Designing a minibinder against a YdhG-like protein

Our target is a YdhG-like domain-containing protein from Lactobacillales, and the sequence shown may cover just one domain of it.

Target sequence: MNTFTEFISAIEDPKHRARVEEVLTWVSETFPQLKTRIAWNQPMFTDHGTFIVGFSISKKHMAFTPEEAGISHFEDDLKAAKIDHTKGIVRMPWDQPFNYELLKQMIEFNIQDKAKIDKFWRPVKRT

We start from this helical minibinder of 72 residues: MMEKLKKLVKELKKNPNDIKILRKILKQMHKIMKSGKYTEEDEKIANKVYQMVKERLYKLGLDDILDELWDN

A model of the two together, with the target as the first chain:
């Protein structure tokens, strides 16, 4: 699996497939500076070689990750909107509208916050 | 890190529905992914491993566990 088209085509549920195509297309059109790749069997968007956002799916939801820093920055917004999340991912149930405004804000945050990061991932926090 | 992943895959083949092994594989893949220390060949191996884990978790009705690739 090497392309977003291949990832989308492999989705068996036609409603899930259509939503994934819509969301990934929306990111590409809204942020045309981002580059795309498949890594770890998951669609990813990058900026100057750094990870911005990645997507995954399950039977009940589409998920995306802006890394832990992206989640923690928006924690109050996630709680206020009652959006299902963990420290590392946001879950968007298939049977609910996709929250494009949250996705947009998280991508915008990462583009700016990672503008000077040369590595693919944010540095691992050590204690 | 890739050697530990390969060992876990061998253990999984002996116990194909063992959820503990499936979770350990995802945790190890997360470590490899976040380390940034892997070759293009390592990534190809990891992609095959992810697909195998995904298929098994889907059959078990536990596909939400796949989220643990990101959530360690």
């Amino acid at each position: 699996m090497n392309t977003f088209t291949e990832f989308i085509s492999a989705i068996e549920d036609p409603k899930h497939r259509a939503r994934v195509e819509e969301v990934l297309t929306w990111v590409s059109e809204t942020f045309p500076q981002l580059k795309t790749r498949i890594a770890w069997n998951q669609p990813m968007f990058t900026d100057h070689g750094t990870f911005i956002v990645g997507f995954s799916i399950s039977k009940k939801h589409m998920a995306f990750t802006p890394e832990e820093a992206g989640i923690s920055h928006f924690e109050d917004d996630l709680k206020a909107a009652k959006i299902d999340h963990t420290k590392g991912i946001v879950r968007m149930p298939w049977d609910q509208p996709f929250n494009y405004e949250l996705l947009k804000q998280m991508i915008e945050f990462n583009i700016q916050d990672k503008a000077k990061i040369d590595k693919f991932w944010r540095p691992v926090k050590r204690t | 890190m890739m050697e530990k992943l390969k060992k876990l895959v061998k253990e999984l083949k002996k116990n194909p529905n063992d959820i503990k092994i499936l979770r350990k594989i995802l945790k190890q893949m997360h470590k490899i992914m976040k380390s940034g220390k892997y070759t293009e060949e390592d990534e190809k191996i990891a992609n095959k491993v992810y697909q195998m884990v995904k298929e098994r978790l889907y059959k078990l009705g536990l596909d939400d566990i796949l989220d643990e690739l990101w959530d360690n």

The site on the target is a set of strands and their neighbouring loops. The strands present Q42, M44, F51, S56, H61, T65 and R91, while the loops supply W40, N41, S58, K59, E67, I89 and W121. Nothing here is measured in a lab: every structure and every outcome is computed. Each design makes one substitution in the binder and is compared with the parent, meaning the best design so far.

We begin with Y38R, and predicted affinity for the target worsens. The binder's Y38 sits in a loop and packs against target W40. Arginine still reaches that ring, but brings a positive charge close to target R37, so repulsion is a likely cause.

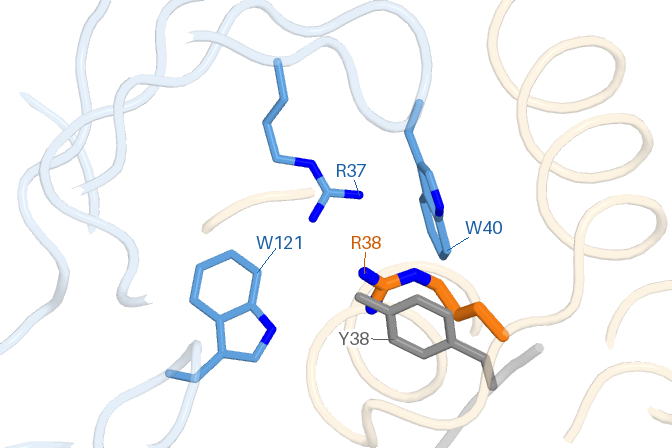
Y38R near target R37, W40 and W121, with the old side chain in gray, the new one in orange and target residues in blue. The close-ups each come from a single predicted structure, whose polar contacts are dashed; the text follows the consensus of the predictions, so the two can differ.

In helix 4 of the binder, W70F leaves predicted affinity about where it was. The tryptophan lies against target Q42, M44, F51, T65, I89 and W121. Phenylalanine keeps Q42, M44 and T65, adds S56 and gives up the rest. A smaller aromatic ring apparently serves here, though without an advantage, so we keep tryptophan.

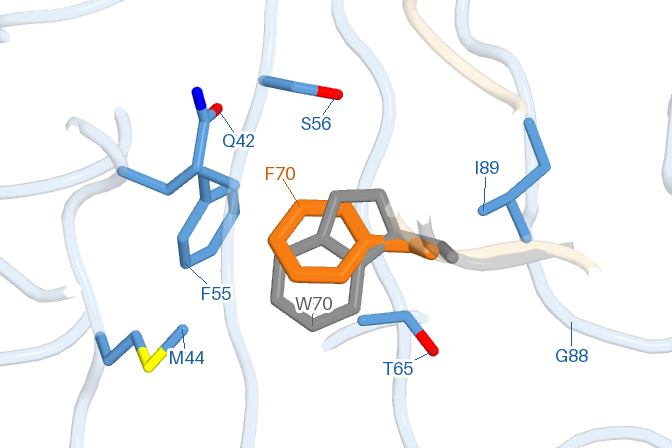
W70F among target Q42, M44, S56, T65 and I89.

Next is the D67Y variant, whose modelled binding is on par with the parent's. The binder's aspartate, also in helix 4, hydrogen bonds to target H61, packs on I89 and forms a salt bridge with R91. Tyrosine hydrogen bonds to target S58 and H61 and packs against S58, A63, I89 and R91. The added packing may simply offset the lost charge pair.

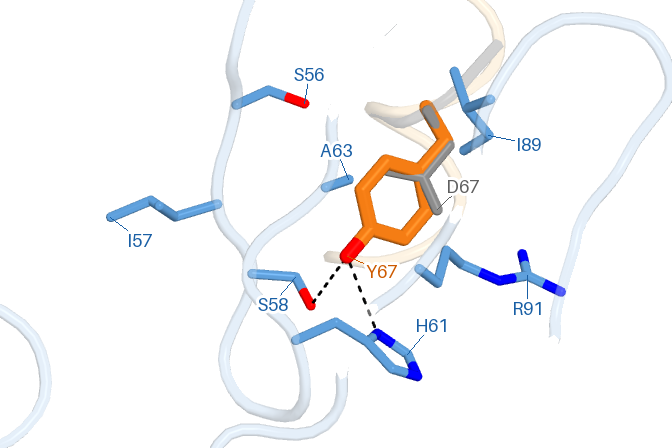
D67Y with target S58, H61, A63, I89 and R91.

After K34R, the binder is expected to match the parent in affinity. Lysine and arginine do the same job from helix 2, each pairing with target E67 and resting against target W121.

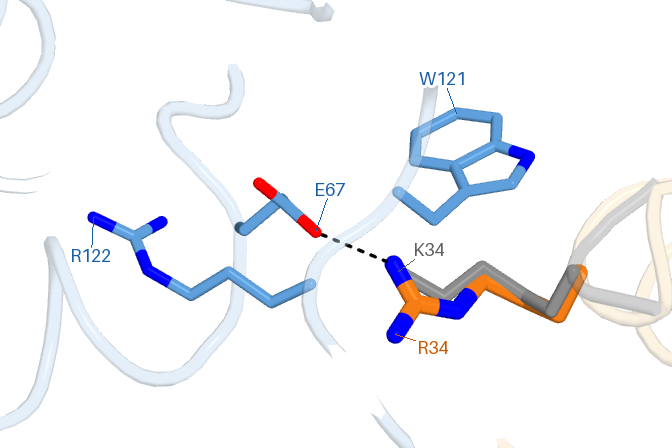
K34R beside target E67 and W121.

With Y38A, predicted affinity is maintained. Alanine only grazes target W40, where tyrosine packed, and the binder's E43 now packs on that ring. The tyrosine therefore seems dispensable, which suggests that arginine's trouble at this position was its charge.

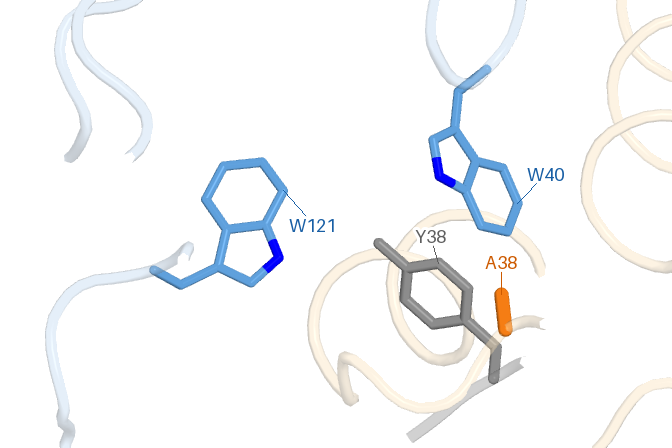
Y38A near target W40 and W121.

The K34Q substitution makes no real difference to computed affinity. Glutamine loses the salt bridge to target E67 and only brushes target W121 and V124. We can infer that this charge pair contributes little, perhaps because water competes for both partners.

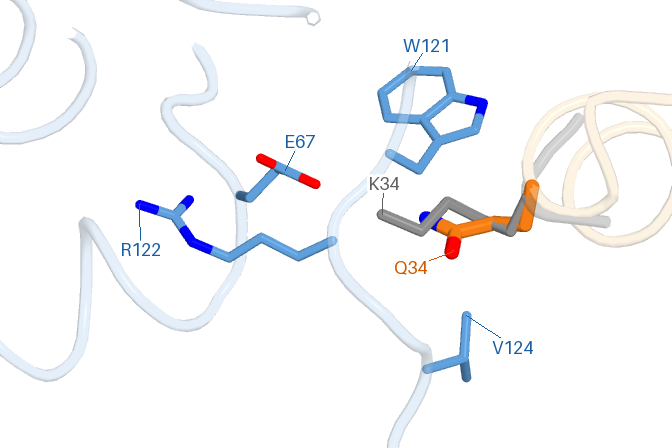
K34Q with target E67, W121 and V124.

For the L69T variant, binding is predicted to be weaker than the parent's. The binder's L69, in helix 4, only lightly touches target W40 and Q42, and threonine keeps just the touch on Q42. Its neighbour W70 gains a hydrogen bond to target S56 and loses contact with W121. Threonine is small, polar and branched near the backbone, so it may support this helix less well.

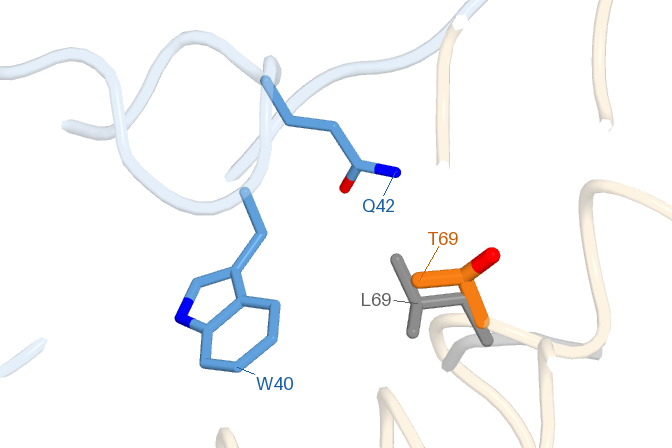
L69T near target W40 and Q42.

After D64G, we expect parity with the parent. Glycine removes a hydrogen bond from helix 4 to target S58, and the binder's W70 slips away from target W121. Neither loss appears to cost much.

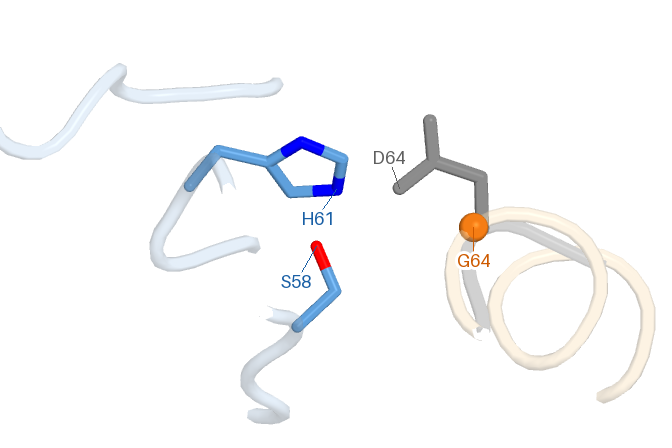
D64G beside target S58 and H61.

Now E43R, where predicted affinity worsens. The binder's glutamate, in helix 3, forms a salt bridge with target R37. Arginine loses it and makes only glancing contact with target N2 and I38, while binder W70 again leaves target W121. A longer, positive side chain probably suits the surroundings of R37 poorly. Nothing so far is carried forward.

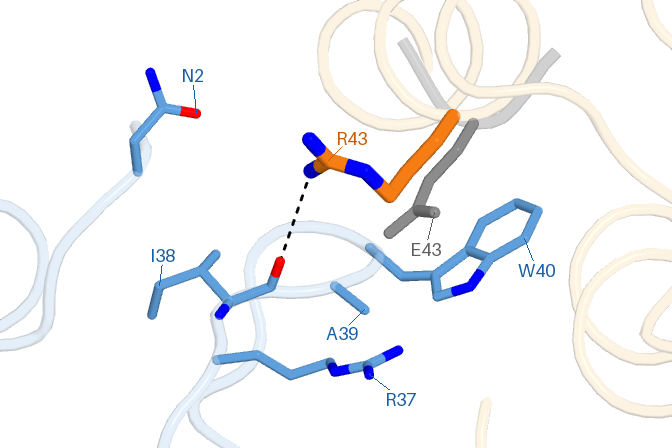
E43R with target N2, R37, I38 and W40.

Within the binder, D67L increases predicted affinity. Leucine gives up the hydrogen bond to target H61 and the salt bridge to R91, and packs against target S56, I57, S58, A63, I89 and R91. This patch seems to prefer a compact nonpolar side chain to either a charge or tyrosine's larger, polar-tipped ring.

Other contacts shift too. Binder Y38 and E43 gain hydrogen bonds to target W40, the latter to its backbone, and binder D64 gains one to target H61. Meanwhile binder E43 loses its salt bridge, N47 its bond to the target's W40 backbone, and W70 its contact with target W121. The D67L design becomes the parent.

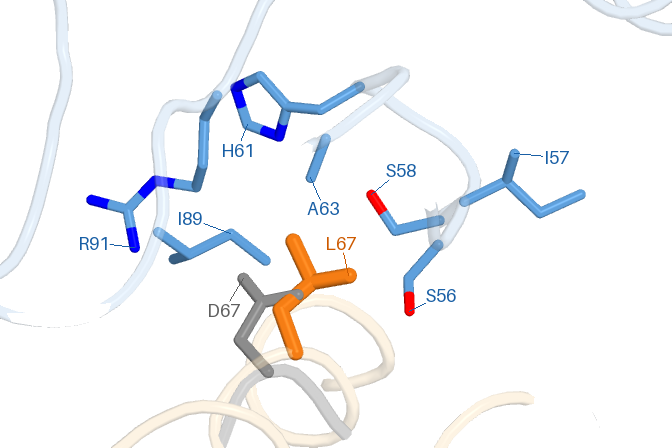
D67L among target S56, I57, S58, A63, I89 and R91.

On this parent we assess M33E, and its modelled binding is far weaker. The binder's M33, in helix 2, packs against target W40 and W121, and its backbone hydrogen bonds to W121. Glutamate keeps all of those contacts, although several hydrogen bonds nearby rearrange, and the three gained with D67L disappear. The likely problem is chemical: a charge set against two tryptophans sheds water without finding an opposite charge.

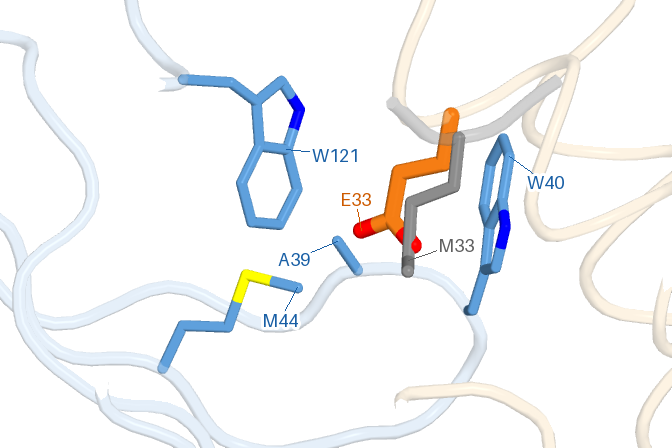
M33E against target W40 and W121.

After E43W, the binder is expected to show a large loss in affinity. Tryptophan packs on target A39 and W40 but drops the glutamate's hydrogen bond to the W40 backbone. Binder Y38 also loses its bond to W40, and binder L67 and L69 lose packing on target S56 and Q42, respectively. As with arginine, a bulkier side chain may fit badly here.

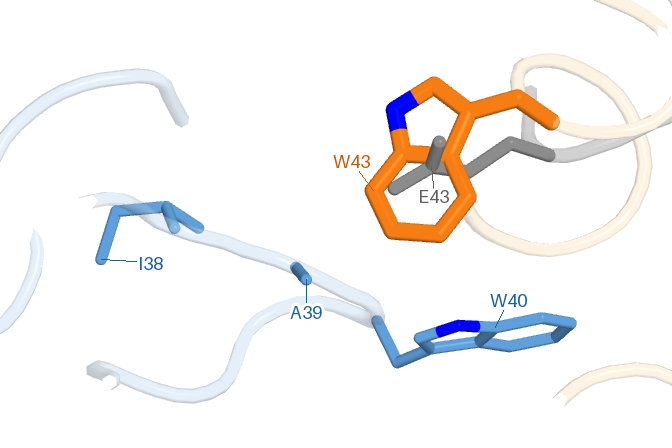
E43W beside target I38, A39 and W40.

With I19P, predicted affinity improves. Neither residue at this position in the binder's helix 2 makes steady contact with the target, so the contacts do not explain the gain. An effect on the binder's own shape is possible. The parent now carries I19P/D67L.

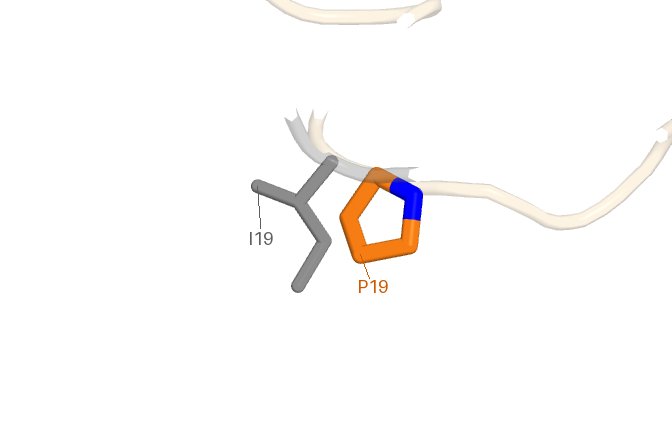
I19P, with no target residue close enough to be drawn.

The L69M substitution sharply decreases computed affinity. In this parent, leucine packs on target Q42. Methionine packs on target W40 instead, and binder N47 gains a hydrogen bond to target N41. These modest changes hardly explain so large a drop, but with threonine also faring worse, leucine's particular shape appears to matter.

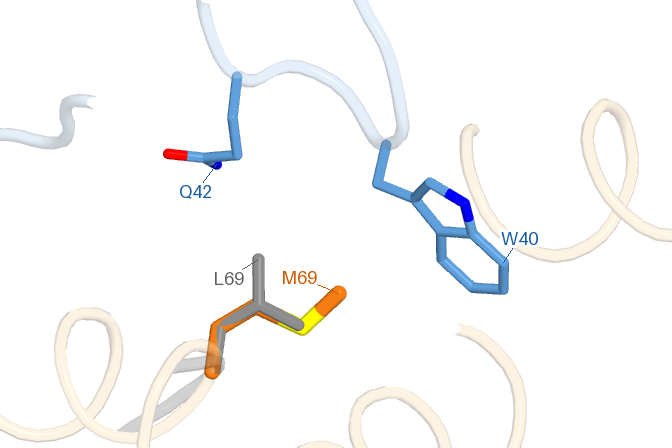
L69M near target W40 and Q42.

For the D63S variant, predicted binding is stronger than the parent's. The binder's aspartate, in helix 4, packs on target K59 and hydrogen bonds to its backbone. Serine keeps both interactions and adds packing on target S58. Binder Y58 also settles against S58, while losing its backbone hydrogen bond to target K59. A small, neutral side chain may let the binder sit closer to this loop. D63S joins the parent.

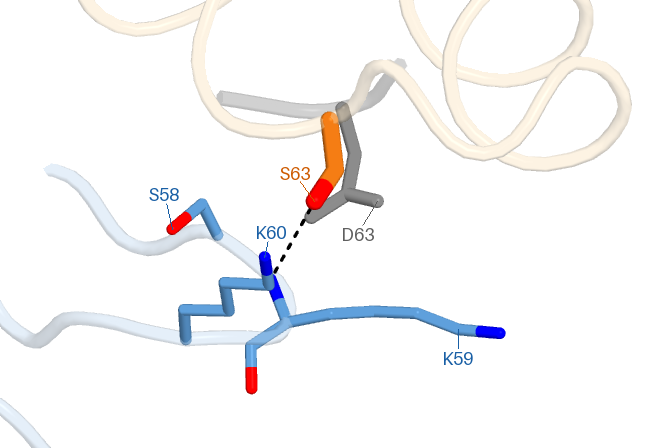
D63S beside target S58, K59 and K60.

After M33I, we expect a large loss in affinity relative to the parent. Isoleucine retains the packing on target W40 and W121 and the backbone bond to W121. However, binder W70 loses its packing on target F51 and G54 and its hydrogen bond to S56, while regaining W121. Being nonpolar is evidently not enough at binder position 33, where methionine's flexible, unbranched chain may fit the two rings in a way isoleucine cannot.

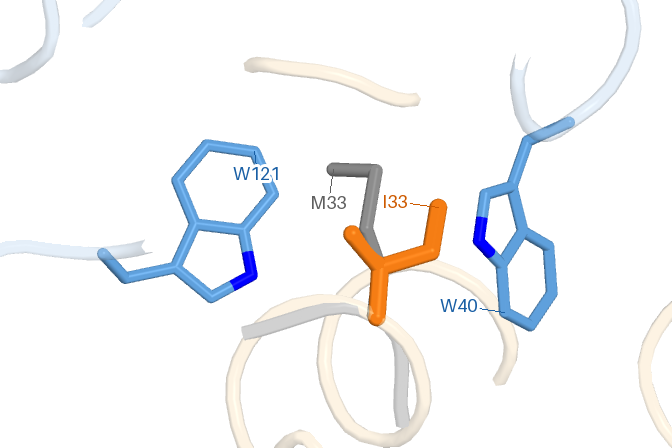
M33I against target W40 and W121.

The best design overall is I19P/D63S/D67L. It is predicted to bind far better than the starting design, and its modelled interface is a confident one.

Final sequence: MMEKLKKLVKELKKNPNDPKILRKILKQMHKIMKSGKYTEEDEKIANKVYQMVKERLYKLGLSDILLELWDN

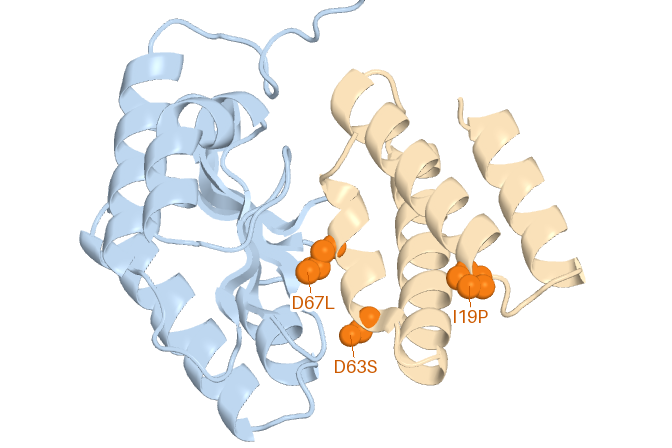
The whole final complex, with the target in pale blue, the binder in pale orange and the side chains that differ from the start as orange spheres.

So what does this target want? The predictions favor nonpolar packing in two areas. Around target W40, the binder supplies M29, I32, M33 and A46, with M33 also reaching W121 and strongly preferred over glutamate or isoleucine. Across the target's strands, they favor a compact leucine at binder position 67, leucine at 69, and an aromatic ring at 70, either tryptophan or phenylalanine.

Among polar contacts, they favor a small serine at binder position 63, against target S58 and K59, and glutamate at 43, beside the target's W40 backbone. Proline at binder position 19 helps for reasons the interface does not reveal. The binder's K34, Y38 and D64 each look replaceable, at least in the starting design. What the predictions advise against is a positive charge near target R37, bulk at binder position 43, a charged or branched residue at 33, and threonine or methionine at 69.